# Reshaping a minibinder for a VRR-NUC domain protein

The binder covers a surface made of a helix, several strands and neighboring loops, where aromatic side chains lie among small residues and accessible backbone. This surface belongs to a VRR-NUC domain-containing protein from Alphaproteobacteria, and the 69-residue minibinder meets it mainly with two helices.

Target sequence: MAEGDLMRRLQKLASSLGARLFRQQVGMAWVGKVERGPGHFRLAAGDVVIRNARPFHAGFEGMSDLGGWVPVEITHDMIGSTVAVYAQVEVKENGRPTKEQTAWVDAVNNAGGRAGVARNEADLNQILWR

Starting binder: SKAEMYEGLVRNANKLLLIAQRIAKEKGLVEDDALEQAHQLIFEYPSKVVAGEPASFDDVIEELRELLS

The predicted pose of the binder on its target:
Amino acid sequence: MAEGDLMRRLQKLASSLGARLFRQQVGMAWVGKVERGPGHFRLAAGDVVIRNARPFHAGFEGMSDLGGWVPVEITHDMIGSTVAVYAQVEVKENGRPTKEQTAWVDAVNNAGGRAGVARNEADLNQILWR
Amino acid sequence: SKAEMYEGLVRNANKLLLIAQRIAKEKGLVEDDALEQAHQLIFEYPSKVVAGEPASFDDVIEELRELLS
């Protein structure tokens, strides 16, 4: 089973339960309006034109594969309120997280976020929903 | 230490999520859609700081208000 398939399953589960997780990649990317612009562009399959593009800095060594938020109910004086909590999920079909990945996951949990290593849907539920 | 820096970045990212959520509520936006629009900006912040690039928490807040206006 490919790790990409596991990642899609986890994203689907998160969305079905009210969370949102996005793939996180190390590197720089461009964000902007995707379009075939005026002028005479010839695009191959997979090519895009990005208008009003700006650089987007993605990730660092050890950053988790999936990041986003999970809704968490506030219960004391604000019963029924929901807040979005920072979430970071390292996706591992096989193998172990690196030292850098573990350090990031630990930091997220220590700072009040929700993080862990997920090999399947049950792991994701334990990370996000406890 | 590196652990303390990371923890600070996470706390700031959590604050940015809260701010984006409050902006969405204030403007009557669908919160999940607003957070999806804002997520790249919010998650980019820790990466900029780790890379040593200029990154201001207050500037990100201003950008969120503009993005979700």

Every structure and outcome here is a computed prediction, with nothing measured in a lab. Each round makes replacements in the parent sequence, the best binder so far.

## Round 1

Binder Ser47, in helix 2, rests against target Gly59 and hydrogen-bonds to its backbone. What does alanine in place of Ser47 do?

It is predicted to be tolerated, and the parent sequence stays. Ala47 still meets Gly59, suggesting that the hydroxyl contributes little.

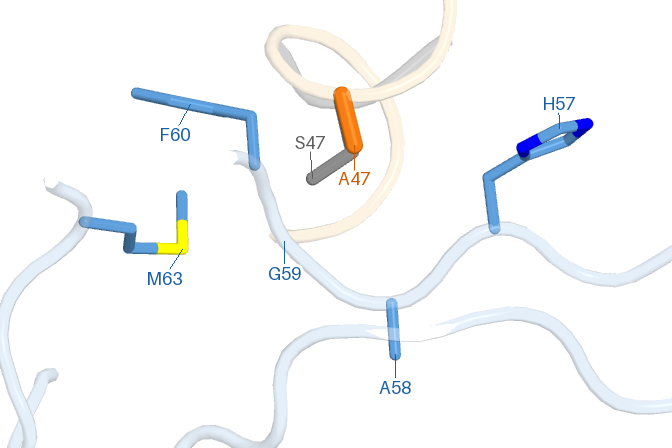
Alanine (orange) in place of Ser47 (gray), with target residues including Gly59 and Phe60 in blue. These views use one predicted model apiece and draw its polar contacts as dashes; the discussion ignores those that don't recur across predictions.

## Round 2

In helix 1, binder Tyr6 lies against target Phe60, Trp104 and Ala107. How does aspartate in place of Tyr6 fare?

The calculation strongly disfavors it, so tyrosine remains. No reliable binding arrangement emerges, but a short, negative side chain probably suits this largely nonpolar patch poorly.

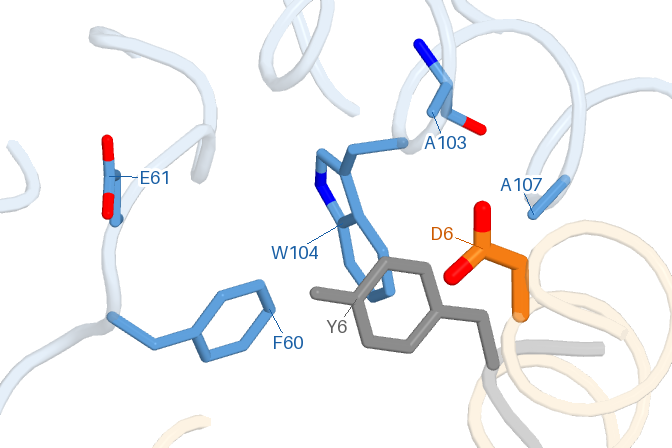
Aspartate in place of Tyr6, overlaid on the earlier pose near target Phe60, Trp104 and Ala107.

## Round 3

What about methionine in place of Tyr6, facing the same target residues?

This variant is expected to be a weaker binder and is dropped. Its placement is also uncertain, though the result suggests that nonpolar character alone cannot replace the ring in this parent sequence.

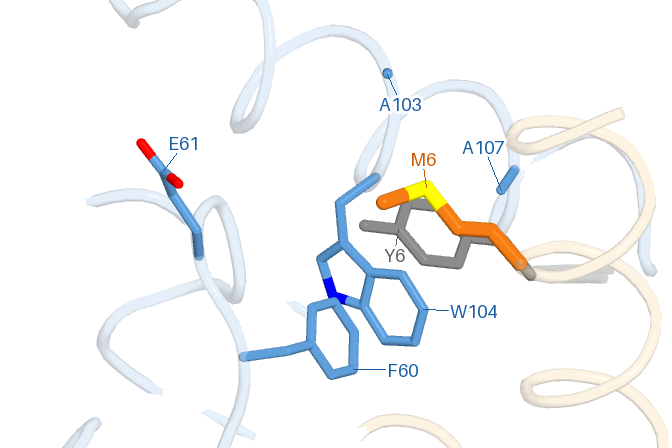
Methionine in place of Tyr6, near target Phe60, Trp104 and Ala107.

## Round 4

Binder Phe43, in helix 2, covers target Gly67, Gly68 and Tyr86. What follows from serine in place of Phe43?

The replacement is predicted to be severely damaging and is discarded. The binder cannot be placed with confidence; serine presumably lacks the nonpolar bulk to cover this surface.

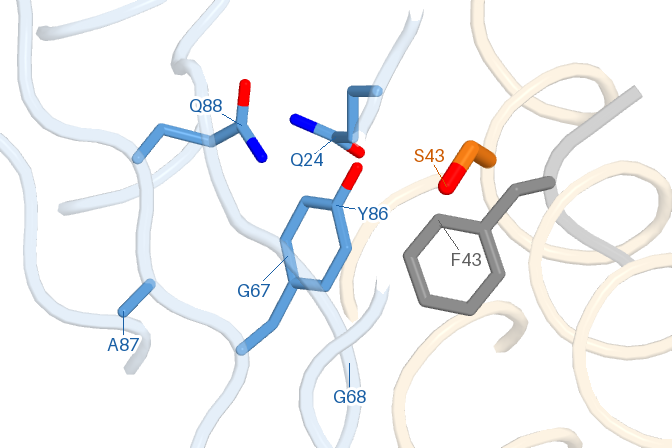
Serine in place of Phe43, near target Gly67, Gly68 and Tyr86.

## Round 5

Binder Ser47 still hydrogen-bonds to target Gly59. What happens with glycine in place of Ser47?

The calculation favors it, and it enters the parent sequence. Gly47 only grazes target Gly59 and Phe60, so its contacts do not explain the gain.

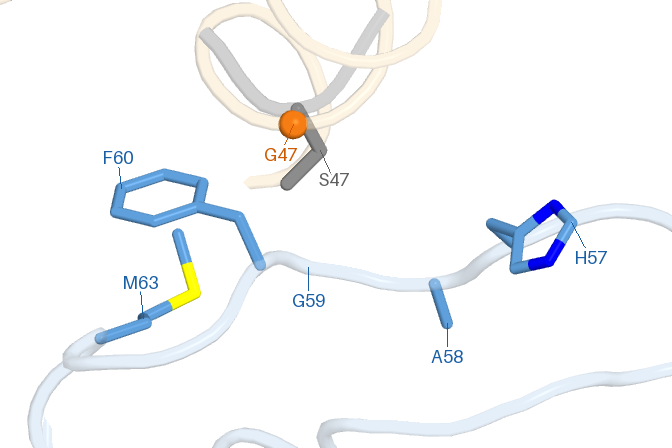
Glycine in place of Ser47, near target Gly59 and Phe60.

## Round 6

Binder Glu36 touches target Phe22, binder Phe43 covers target Gly67, Gly68 and Tyr86, and the binder's loop residue Glu53 brushes target Arg54 and Phe56. How do isoleucine in place of Glu36, tyrosine in place of Phe43 and glutamine in place of Glu53 fare together?

They are predicted to be damaging, and none is kept. Ile36 skims target Trp69, and Gln53 skims Phe56. Tyr43 meets target Phe22, Gln24, Gly67, Gly68 and Trp69, with a backbone hydrogen bond to Tyr86. Elsewhere, binder His39 gains a hydrogen bond to Trp69, while helix 1 loses contacts with target Phe60, Ala111 and Trp69. The binder may sit differently, but no single replacement can be blamed.

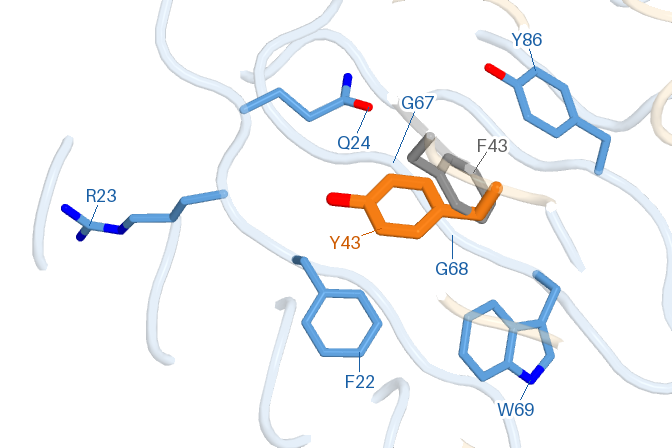
Tyrosine in place of Phe43, near target Phe22, Gln24, Trp69 and Tyr86.

## Round 7

Binder Glu36, in helix 2, leans on target Phe22. What does glutamine in place of Glu36 do?

It is predicted to be advantageous and is carried forward. Gln36 keeps that contact, and an amide may suit the aromatic ring better than a negative charge. Binder Tyr6 now reaches target Ala103, binder Asp32 meets target Arg20, and binder Asn14 hydrogen-bonds to the backbone of target Gly112. Binder Glu7 and Arg11 release target Asn110 and Ala111, respectively.

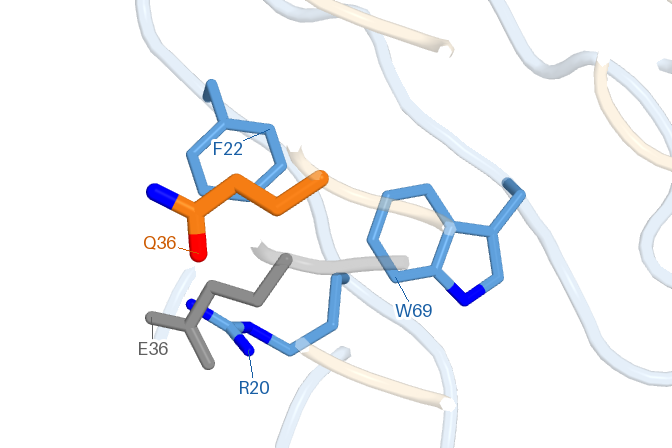
Glutamine in place of Glu36, near target Arg20, Phe22 and Trp69.

## Round 8

Binder Asp32, in helix 2, forms a salt bridge with target Arg20. Does glutamate in place of Asp32 matter?

The variant is expected to be a stronger binder and becomes the parent sequence. The salt bridge persists, and the extra methylene perhaps lets the charges meet with less strain.

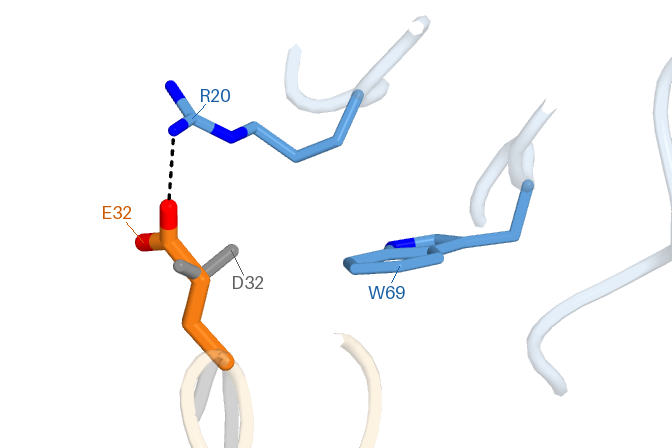
Glutamate in place of Asp32, near target Arg20 and Trp69.

## Round 9

Binder Gln36 rests on target Phe22. How does lysine in place of Gln36 compare?

The calculation is indifferent, so glutamine stays. Lys36 also touches Phe22, suggesting that a neutral or positive side chain of sufficient length serves here.

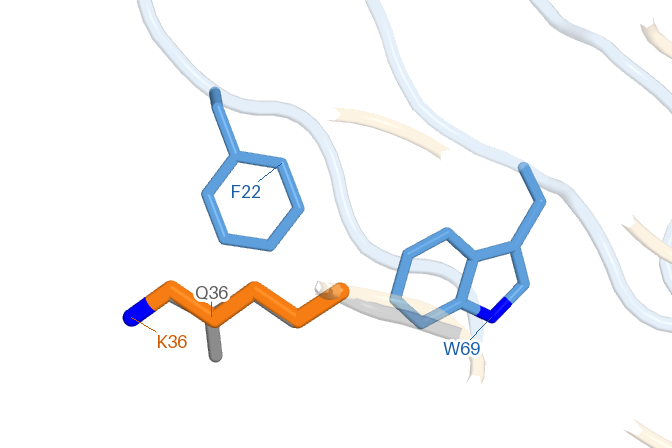
Lysine in place of Gln36, near target Phe22 and Trp69.

## Round 10

Binder Leu9 and Leu18, in helix 1, lack consistent target contacts, while Pro46, in helix 2, touches target Phe60. What comes of methionine in place of Leu9, alanine in place of Leu18 and asparagine in place of Pro46?

The combination is favored by the calculation, and all three are kept. Met9 reaches target Phe60 and Trp104, Asn46 hydrogen-bonds to target Tyr86, and Ala18 has no lasting partner. Binder Phe43 loses a backbone hydrogen bond with target Gly59. Added packing, the new bond or removal of a helix-straining proline could each help, but their shares cannot be separated.

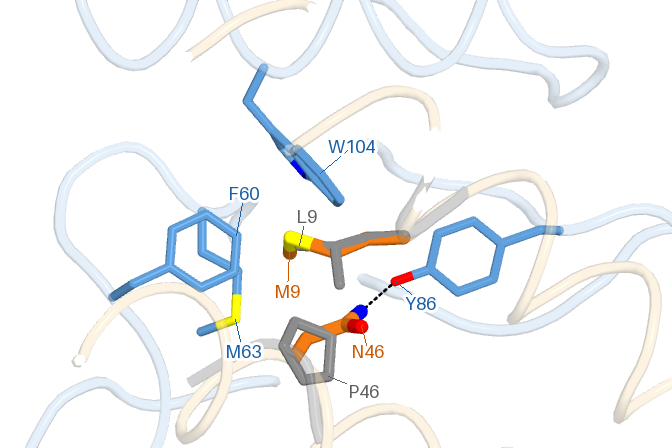
Asparagine in place of Pro46 and methionine in place of Leu9, near target Phe60, Tyr86 and Trp104.

## Round 11

Binder Tyr6 now contacts target Phe60, Ala103, Trp104 and Ala107. What does arginine in place of Tyr6 do?

It is predicted to be tolerated, without displacing tyrosine. Arg6 keeps all but Phe60, which binder Asn46 picks up, and forms a salt bridge with target Glu100. Its long chain and charge may offset the missing ring.

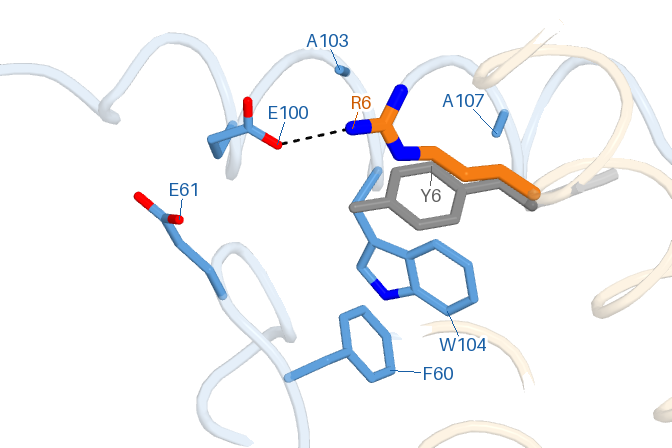
Arginine in place of Tyr6, near target Glu100, Ala103, Trp104 and Ala107.

## Round 12

In helix 1, Lys2 pairs with target Glu100, and Glu7 touches target Ala107 and Ala111. Binder Gln21 lies on target Val83 and Ala84, hydrogen-bonding to the backbone of Thr82 and Ala84. What happens with threonine in place of Lys2, arginine in place of Glu7 and asparagine in place of Gln21?

Predicted binding hardly changes, and the parent sequence stands. Thr2 loses the salt bridge, Arg7 keeps both alanine contacts, and the shorter Asn21 scarcely reaches its partners. The lost bonds seem dispensable, although opposing effects could cancel.

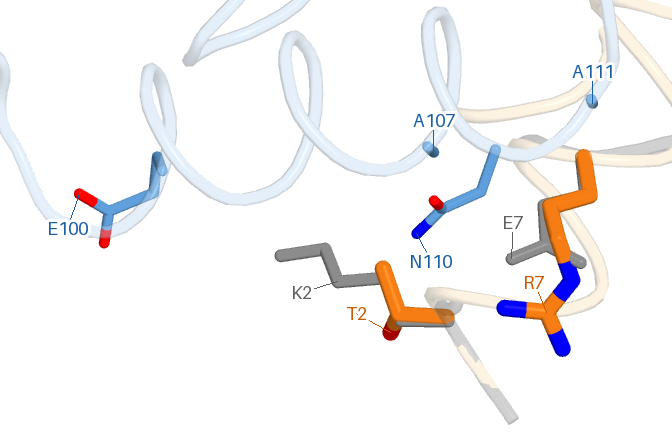
Arginine in place of Glu7 and threonine in place of Lys2, near target Glu100, Ala107 and Ala111.

## Round 13

Binder Phe43 now sits against target Gln24, Phe56, Ala58, Gly59 and Met63. How does tryptophan in place of Phe43 fare?

It is predicted to be tolerated but is not adopted. Trp43 meets target Gln24, Gln25, Ala58 and Met63, while binder Tyr6 hydrogen-bonds to target Glu100 and binder Asn46 touches target Phe60. The larger ring apparently just trades contacts.

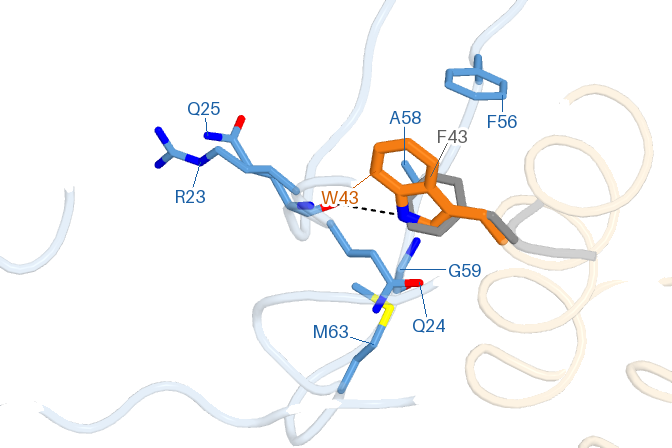
Tryptophan in place of Phe43, near target Gln24, Gln25, Ala58 and Met63.

## Round 14

Binder Gly47 makes only glancing contact with target Gly59. What does glutamine in place of Gly47 bring?

The calculation favors neither, so glycine stays. Gln47 lies against target Ala58 and Gly59 and hydrogen-bonds to the backbone of His57 and Gly59. There is evidently room, but immobilizing a flexible polar chain may cost what those bonds return.

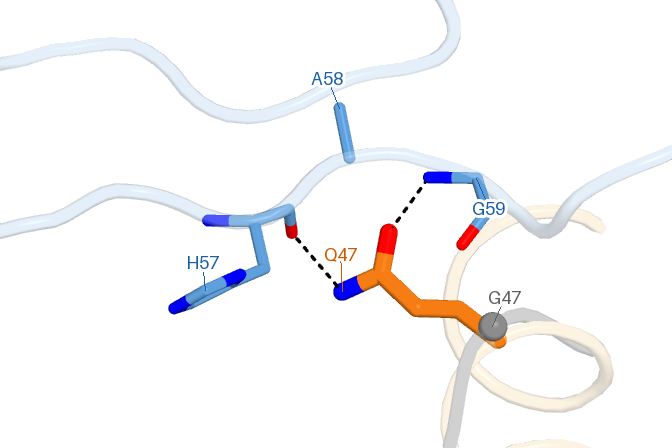
Glutamine in place of Gly47, near target His57, Ala58 and Gly59.

## Round 15

Binder Phe43 still spans target Gln24, Phe56, Ala58, Gly59 and Met63. What about isoleucine in place of Phe43?

The variant is expected to bind about as well, and phenylalanine remains. Ile43 retains Gln24 and Ala58, and binder Asn46 gains target Phe60. Nonpolar bulk seems sufficient here, even without a ring.

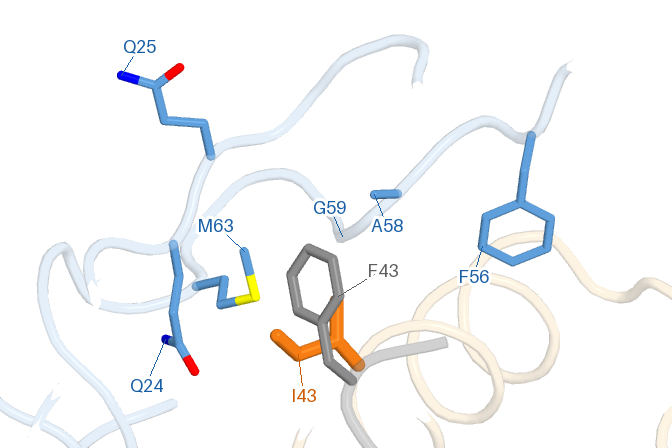
Isoleucine in place of Phe43, near target Gln24, Phe56 and Ala58.

## Round 16

Binder Tyr6 touches target Phe60, Ala103, Trp104 and Ala107. How does lysine in place of Tyr6 compare?

It is predicted to be tolerated, leaving the parent sequence unchanged. Lys6 contacts only Trp104. Positive charge may suit the nearby target glutamates, or the improved interface may depend less on this position.

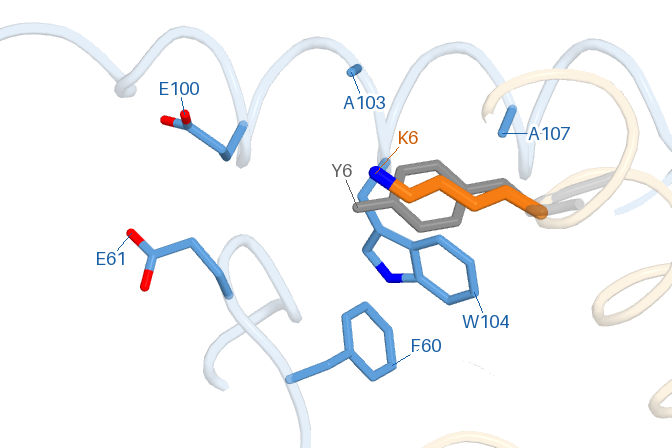
Lysine in place of Tyr6, near target Glu61, Glu100 and Trp104.

## Round 17

Binder Lys2 forms a salt bridge with target Glu100. What follows from arginine in place of Lys2?

The predicted effect is neutral, and lysine stays. Arg2 loses the bridge and merely brushes target Glu61, again suggesting that this charge pair matters little.

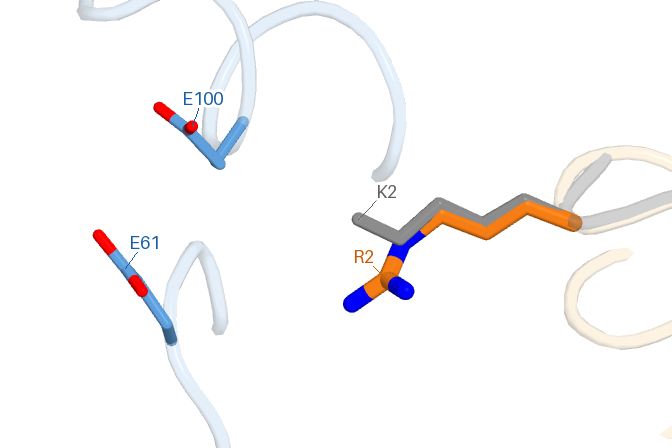
Arginine in place of Lys2, near target Glu61 and Glu100.

## Round 18

Binder Val50, in helix 2, rests on target Phe60. What does threonine in place of Val50 do?

It is predicted to be tolerated, and valine is retained. Thr50 keeps the contact, probably because its branched shape resembles valine's.

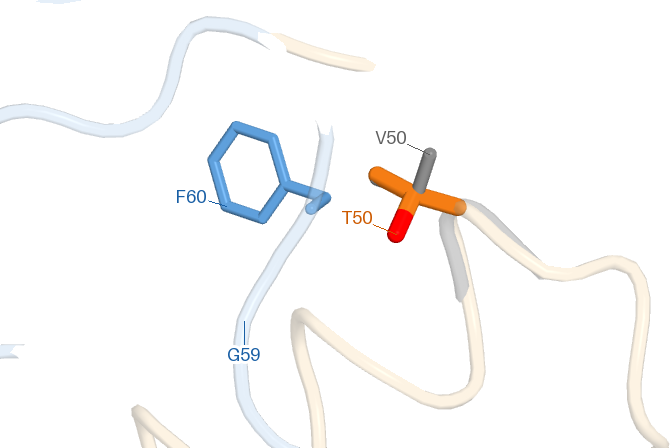
Threonine in place of Val50, near target Gly59 and Phe60.

## What the target wants

The best design comes from round 10: SKAEMYEGMVRNANKLLAIAQRIAKEKGLVEEDALQQAHQLIFEYNGKVVAGEPASFDDVIEELRELLS

It carries Met9, Ala18, Glu32, Gln36, Asn46 and Gly47. Its interface is confidently modelled, and it is expected to be a much stronger binder than the starting design.

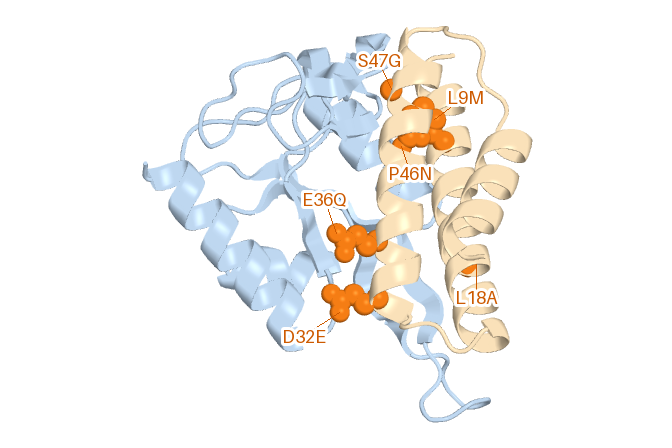
The final complex, with the target pale blue, the binder pale orange and side chains that differ from the start as orange spheres.

The predictions favor nonpolar coverage of the target's aromatic residues. On helix 1, Tyr6 and Met9 cover target Phe60 and Trp104, while binder Val10, Ala13 and Leu17 gather around target Tyr86 and binder Asn14 bonds to its backbone, though those last four go untested. On helix 2, the calculation favors a bulky nonpolar residue at 43, glutamate at 32 opposite target Arg20, and glutamine or lysine at 36 against target Phe22. Glycine is preferred to serine at 47, where glutamine also serves. Binder Met9, Ala18 and Asn46 are supported only as a set.

The predictions argue most strongly against aspartate at binder position 6 and serine at 43, and also against methionine at 6, all tested in the starting design. The improved design accepts arginine or lysine at 6, and an added hydrogen bond or salt bridge does not by itself ensure stronger predicted binding.